Target, glutathione peroxidase: MNKIFALFFSLCLGFSAYAASDFYSFQVKTADNKDQSLGDYKGQVVLVVNVASRCGYTPQYEGLQKLYSTYKANKFAVLGFPSNQFLGQEPGTNEEIQKFCKLSYGVDFPVFAKVDVNGKDQAPLYKWLKSNKGFEGDIGWNFNKFLINRSGEVVKRYGSSTKPSEIEKDIKNLVN

Starting design, an 80-residue minibinder: MLTLKELVSRLFRLAQNIVESEPDSIDESDYRDVRRAVREFERVLAEAGGDVDDDIYFKYLDIKEWVRVLFAQLGVPFNE

Here is the predicted structure of the unmutated complex.
Amino acid sequence: MNKIFALFFSLCLGFSAYAASDFYSFQVKTADNKDQSLGDYKGQVVLVVNVASRCGYTPQYEGLQKLYSTYKANKFAVLGFPSNQFLGQEPGTNEEIQKFCKLSYGVDFPVFAKVDVNGKDQAPLYKWLKSNKGFEGDIGWNFNKFLINRSGEVVKRYGSSTKPSEIEKDIKNLVN
Amino acid sequence: MLTLKELVSRLFRLAQNIVESEPDSIDESDYRDVRRAVREFERVLAEAGGDVDDDIYFKYLDIKEWVRVLFAQLGVPFNE
Repeated sequence: MNKIFALFFSLCLGFSAYAASDFYSFQVKTADNKDQSLGDYKGQVVLVVNVASRCGYTPQYEGLQKLYSTYKANKFAVLGFPSNQFLGQEPGTNEEIQKFCKLSYGVDFPVFAKVDVNGKDQAPLYKWLKSNKGFEGDIGWNFNKFLINRSGEVVKRYGSSTKPSEIEKDIKNLVN
Repeated sequence: MLTLKELVSRLFRLAQNIVESEPDSIDESDYRDVRRAVREFERVLAEAGGDVDDDIYFKYLDIKEWVRVLFAQLGVPFNE
């Protein structure tokens, strides 16, 4: 058997089977309801956060913005996904949510269209996040967080009480 | 006996049922169940000397405050 032929065949199979980090395969809706591929974040460290405007943890937007501002030049992104699933604490339209984040907390990182994070109608991204070994389980509350490395792998999950400042060391380790 | 984690999960489900249900499908027993769940969480927390995971405790506080506001809007007593 020709080694060159086997390498070519193996590369094709390997590429098609494992090259698609499922993270980069997801489409999400922007706040103005346009499709965006998470493939746009290839090579970046990403913090995915479910958010709400009427939660005791909503002030965490300040810390999240600080992380983004500090590390964006090192290919780091924060992705906010509003959800109304926790006692209706995100009732507004996507436009109202955008205005709130910008005006109240100076948020410059992407905040996407509102989604479900649990249940049968959960966003495919959230179904995938929660399927990662060691990081399983439904989203327990607002401001639950998943840290994604530059290869699109979930490497850590943080509970809602974990402040953004407590995540900074993990971000530093991944961006270097 | 239910853990604090299980008790806050029960409180969440009871509160969520009120939020998601048609108003005419909710009655006094639903409100009593919420009040009981709050009291039970606080009783078990006191028995544990206040020892609780921060995610559990802050989730509880957020739900309790939301329920308190909702009951006030509905004219339903929160403390009994």

The site consisted mostly of target loops, met by helices 1 and 3 of the binder. Binder residues Phe12, Gln16, Val19, Ile63 and Trp66 gathered around target Leu87, while Phe12, Lys59, Asp62 and Ile63 lay against target Trp141. Binder Asp55 met the target loop from Gly159 to Ser161, and binder Phe58 rested on target Tyr57. All structures and binding effects described here were computed, and none was measured.

## Mutant 1: K59D+D62E

Under K59D+D62E, the interface was predicted to become weaker than in the starting design, which remained the reference (the best design so far). On binder helix 3, Lys59 had hydrogen-bonded to the backbone of target Gly140, and Asp62 to target Trp141 and the Gly56 backbone. The mutant could not be placed reliably on the target. Reversing one charge and lengthening the nearby acid may have disturbed these bonds.

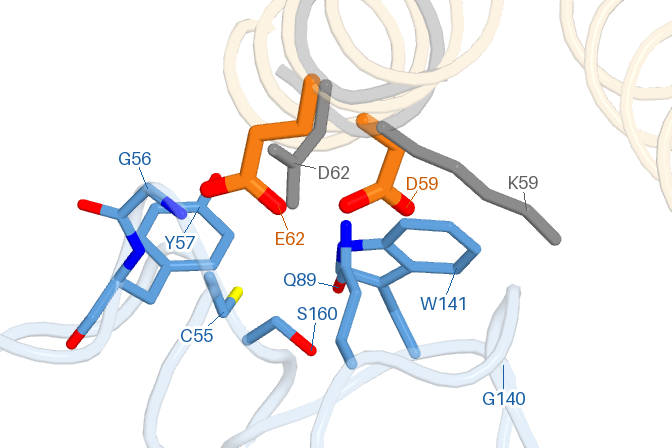
K59D+D62E laid onto the reference pose near target Gly56, Gly140 and Trp141, with old side chains gray, new ones orange and target residues blue. In every panel, a dashed line is a polar contact in that particular model; some don't hold up in repeat predictions, and the text doesn't count them.

## Mutant 2: D54S+W66R

D54S+W66R was predicted to be neutral for binding and was not kept. Ser54 gained a hydrogen bond to target Ser161, and binder Ala15 came to rest against target Leu87. Arg66 preserved the tryptophan's packing and backbone hydrogen bond with Leu87 but lost its contact with target Gln89. The gains and the loss may have cancelled out.

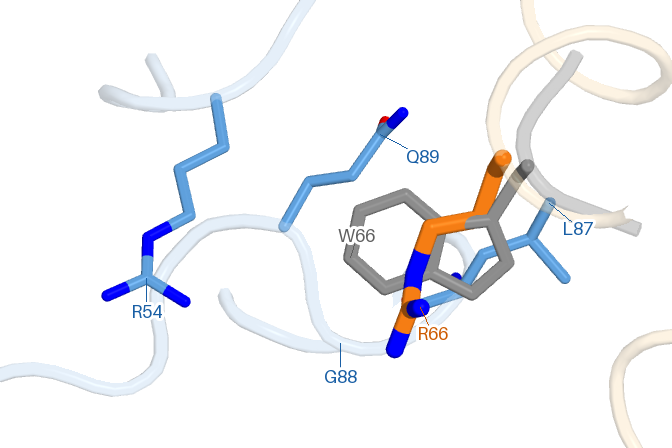
W66R beside target Leu87, Gly88 and Gln89.

## Mutant 3: I63F

The I63F mutant was expected to bind less avidly than the reference and was dropped. Ile63, on helix 3, had nestled against target Leu87 and Trp141, and the mutant had no dependable placement. Phenylalanine is also hydrophobic, so the likely problem was the size and shape of its ring.

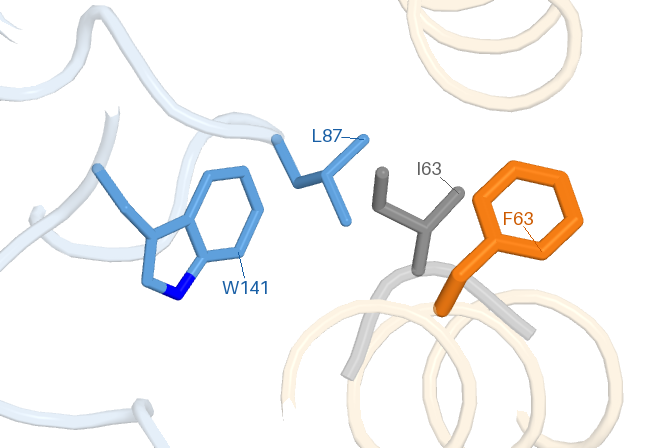
I63F beside target Leu87 and Trp141.

## Mutant 4: F12L+Q16N

The F12L+Q16N mutant bound less tightly than the reference in the prediction and was set aside. On helix 1, Phe12 had touched target Phe86, Leu87 and Trp141, while Gln16 had hydrogen-bonded to the backbone of target Gln85 and Leu87. Both replacements are smaller and may have fallen short of these partners, although the new contacts were uncertain.

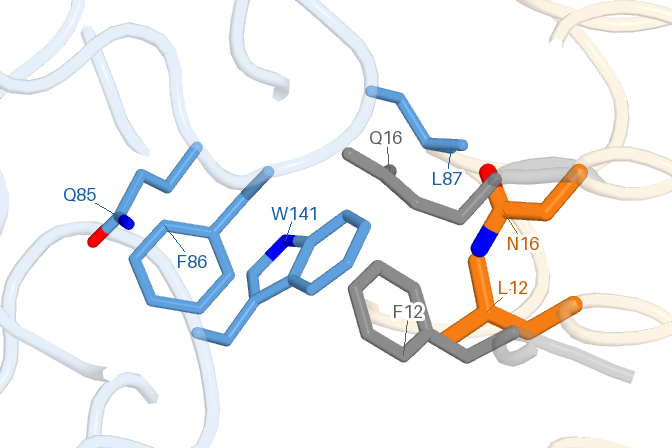
F12L+Q16N beside target Gln85, Phe86, Leu87 and Trp141.

## Mutant 5: D54P

Binding was modelled for D54P, which helped, and this mutant became the reference. Like the aspartate, Pro54 only grazed target Tyr57 and Ser161, so the contacts did not explain the gain. Proline restricts the backbone and may have steadied this part of helix 3, next to binder Asp55.

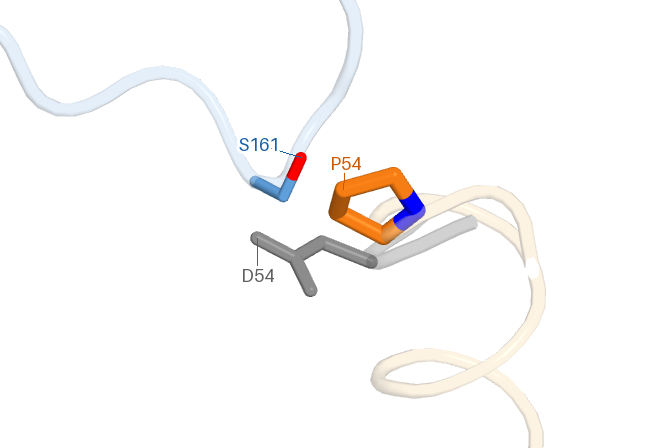
D54P near target Ser161.

## Mutant 6: D55Q+D62E

For D55Q+D62E, the computed verdict on binding was strongly unfavorable, and the reference stood. Asp55 had lain against target Gly159 and hydrogen-bonded to the Ser160 and Ser161 backbone and the Ser161 side chain. No trustworthy arrangement emerged for the mutant. Both mutations lengthen a short acidic side chain, which could have pushed the polar groups past their partners.

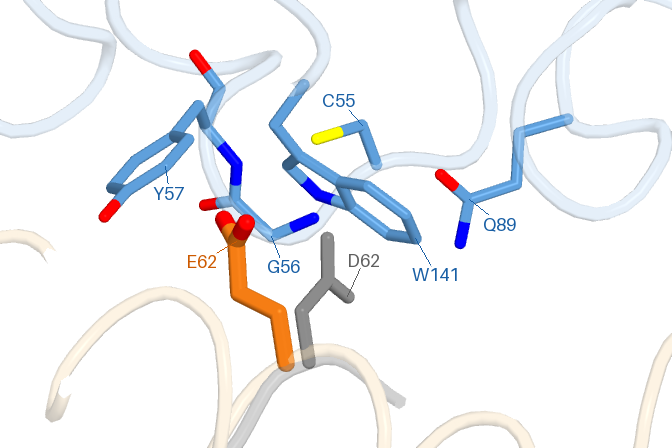
D62E, with the mutant laid onto the reference pose, near target Cys55, Gly56 and Trp141.

## Mutant 7: K59L+D62Q

Under K59L+D62Q, the modelled interface became much weaker, and neither mutation was kept. The binding geometry was left unresolved. A leucine side chain cannot replace the hydrogen bond from Lys59 to target Gly140, and glutamine changes both the charge and the reach that Asp62 had offered target Gly56 and Trp141. Either loss could have mattered.

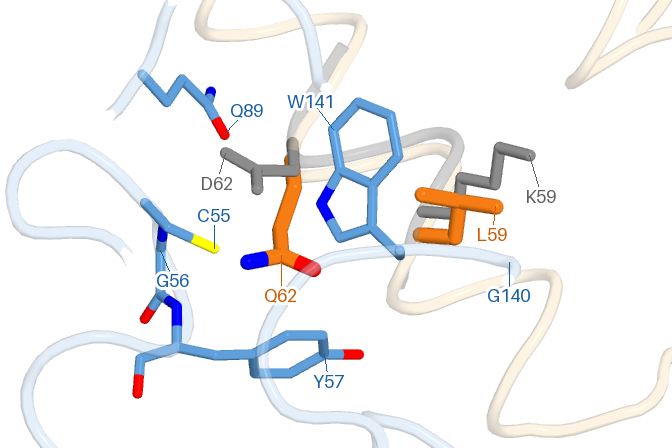
K59L+D62Q laid onto the reference pose near target Gly56, Gly140 and Trp141.

## Mutant 8: A15L+D55S

A15L+D55S was highly unfavorable for predicted binding and was discarded. Ala15, on helix 1, had only brushed target Leu87, and the mutant could not be positioned with confidence. Leucine may have crowded that spot, or serine may have been unable to reproduce the hydrogen bonds from Asp55 to target Ser160 and Ser161.

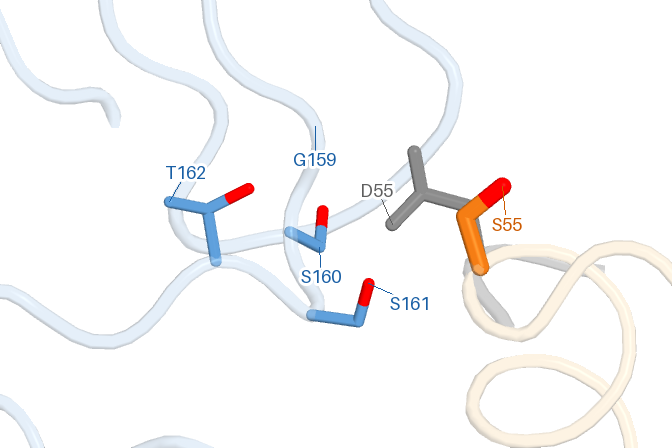
D55S, with the mutant laid onto the reference pose, beside target Gly159 through Thr162.

## Mutant 9: D62E

The D62E mutant was expected to bind far less avidly than the reference and was rejected. Its contacts were uncertain, but it isolated a mutation previously seen only in pairs. Glutamate keeps the charge and adds one methylene, suggesting that the bonds to target Gly56 and Trp141 depended on the shorter reach of aspartate.

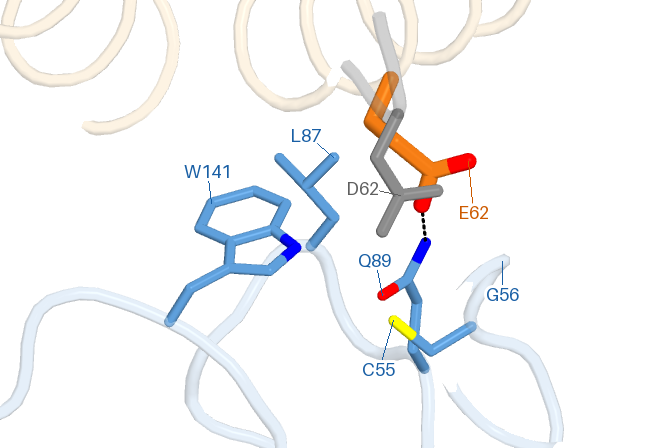
D62E beside target Cys55, Gly56 and Trp141.

## Mutant 10: F58R+D62A

As modelled, the F58R+D62A mutant bound much less tightly than the reference and was not retained. Alanine removed the carboxylate that had bonded to target Gly56 and Trp141, while arginine put a charge where Phe58 had leaned on target Tyr57. No reliable complex resulted, and the two effects could not be separated.

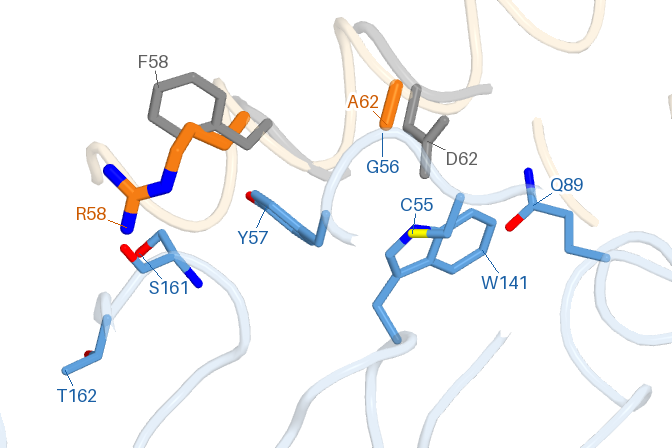
F58R+D62A laid onto the reference pose near target Gly56, Tyr57 and Trp141.

## Mutant 11: A15H+P54Y

Binding was computed for A15H+P54Y, which hurt it greatly, so Ala15 and Pro54 stayed. Both had made only glancing contacts, Ala15 with target Leu87 and Pro54 with target Tyr57 and Ser161. The mutant's placement was unclear, but one or both positions may have lacked room for an aromatic ring. Any backbone restraint from proline was also lost.

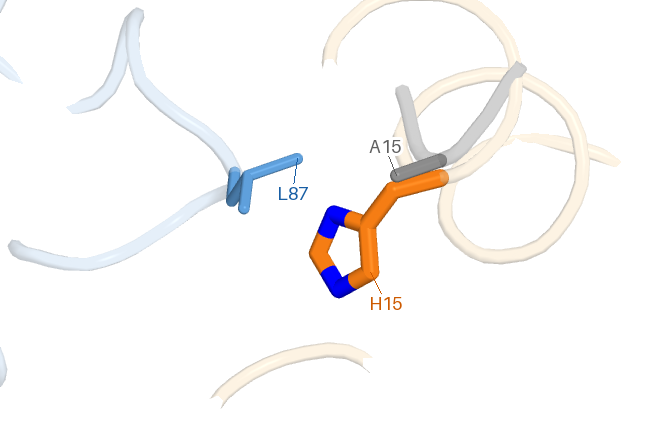
A15H, with the mutant laid onto the reference pose, beside target Leu87.

## Mutant 12: F12M+F58L

For F12M+F58L, the predicted verdict on binding was unfavorable, and the reference was unchanged. The pair removed the aromatic rings facing target Tyr57 and the patch of target Phe86, Leu87 and Trp141. Flexible Met12 may have covered that patch less well, but the new contacts were undetermined and Leu58 could also have contributed.

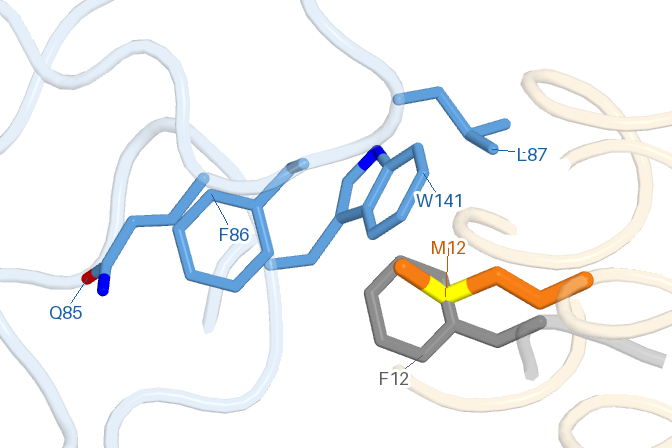
F12M beside target Phe86, Leu87 and Trp141.

## Mutant 13: F58R

Under F58R, the interface was predicted to become far weaker, and the mutation was dropped. Even with Asp62 intact, the mutant found no convincing fit. A long, positively charged side chain appeared poorly suited to the space beside target Tyr57.

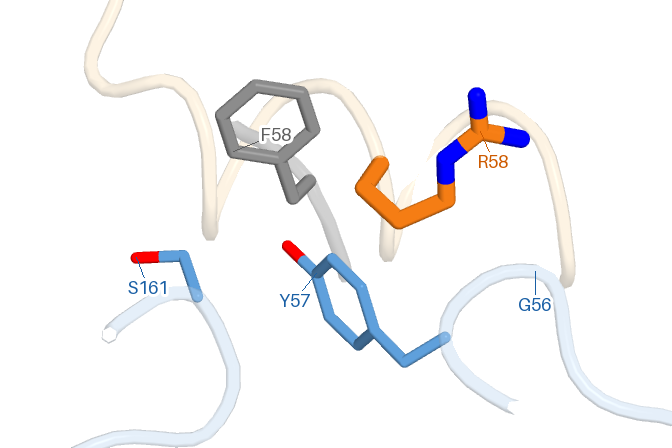
F58R near target Gly56, Tyr57 and Ser161.

## Mutant 14: F58G

F58G was strongly favorable for predicted binding and joined D54P in the new reference. Gly58 scarcely reached target Tyr57, where the phenylalanine had packed, so added contact did not account for the gain. Since arginine had fared badly, and leucine had been part of a losing pair, bulk here may have hindered the seating of helix 3. Relieving it could have outweighed the usual cost of glycine in a helix.

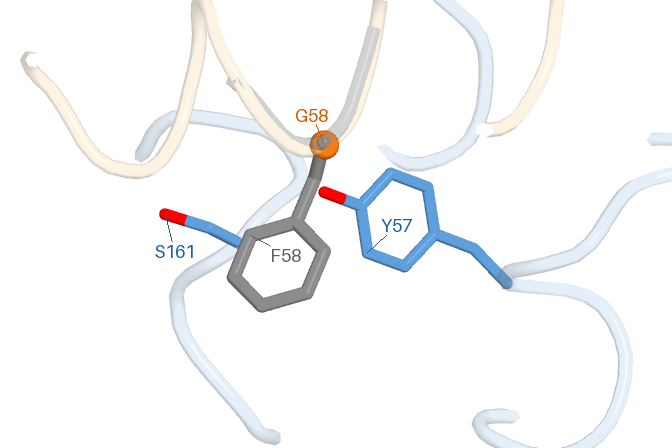
F58G near target Tyr57 and Ser161.

## Mutant 15: R36Q

The R36Q mutant was expected to bind about as well as the reference and was not adopted. Position 36 sat on helix 2, where neither arginine nor glutamine made lasting contact with the target. That probably explained why losing the charge mattered little.

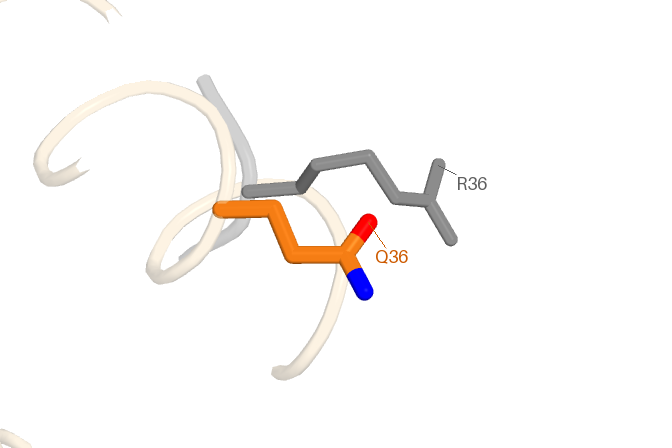
R36Q, with no target residue close enough to be drawn.

## Mutant 16: Y60F+V69R

In the prediction, the Y60F+V69R mutant bound more tightly than the reference and replaced it. Neither helix 3 position engaged the target consistently before or after, so the contacts offered no explanation. Removing the tyrosine hydroxyl may have suited the binder's own packing, and arginine favors a helix more than valine does, but neither mutation was tested alone.

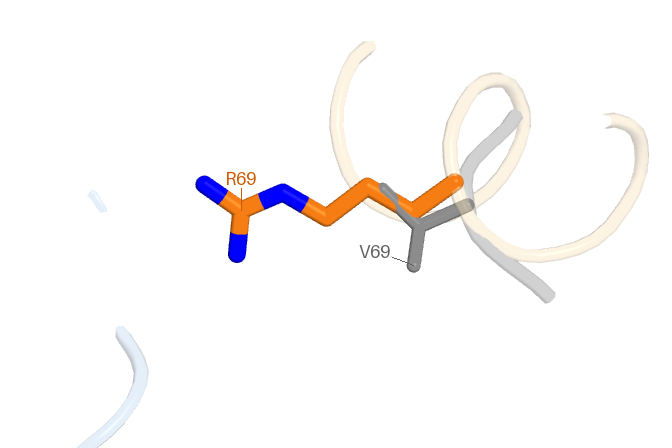
V69R, with no target residue near enough to appear.

## Mutant 17: F12M+K59L

Binding was modelled for F12M+K59L, which hurt it severely, and the pair was discarded. The mutant had no well-defined position on the target. It gave up the Phe12 ring and the Lys59 amine that had bonded to target Gly140, altering residues that both lay against target Trp141. Each mutation had appeared in an earlier losing pair, but their separate costs remained unknown.

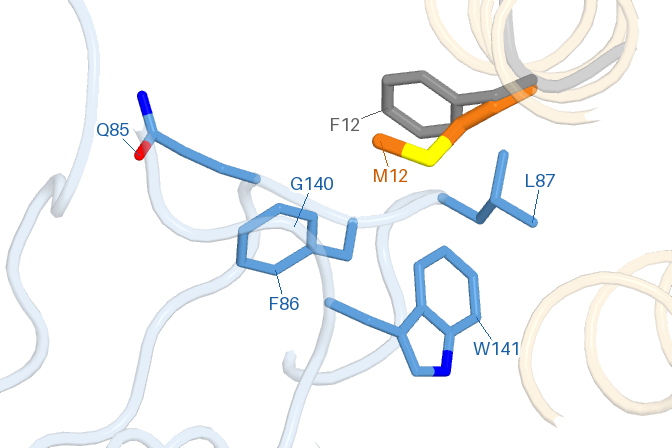
F12M beside target Phe86, Leu87, Gly140 and Trp141.

## The final design and what the target favored

The best design carried D54P+F58G+Y60F+V69R: MLTLKELVSRLFRLAQNIVESEPDSIDESDYRDVRRAVREFERVLAEAGGDVDPDIYGKFLDIKEWVRRLFAQLGVPFNE

It was predicted to bind far better than the starting design, with a confidently modelled interface. Most original contacts persisted, and binder Asp62 now also touched target Cys55. Binder Gln16 no longer bonded to target Gln85, and Trp66 kept only its packing against target Leu87.

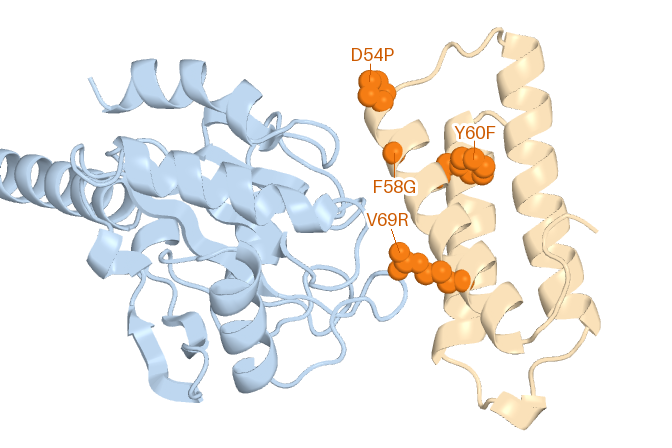
The final complex, with the target pale blue, the binder pale orange and side chains that differ from the start as orange spheres.

The predictions favored hydrophobic cover for target Leu87 and Trp141, supplied by binder Phe12 and Ile63, with Val19 and Trp66 also against Leu87. Around this patch, polar side chains met the backbone of the target loops: Gln16 at Leu87, Asp55 at Ser160 and Ser161, Lys59 at Gly140, and Asp62 at Gly56, with a further bond to the Trp141 side chain. Single mutations supported a short acid at 62 and isoleucine over phenylalanine at 63. The case for Phe12, Gln16, Asp55 and Lys59 rested on paired mutations, and Val19 was never varied.

At the edge of the binder's interface, the predictions favored proline at 54 and especially glycine at 58, with Phe60 and Arg69 helping as a pair away from direct contact. They argued against lengthening Asp62, putting a phenyl ring at 63 or arginine at 58, and, less certainly, adding bulk at 15.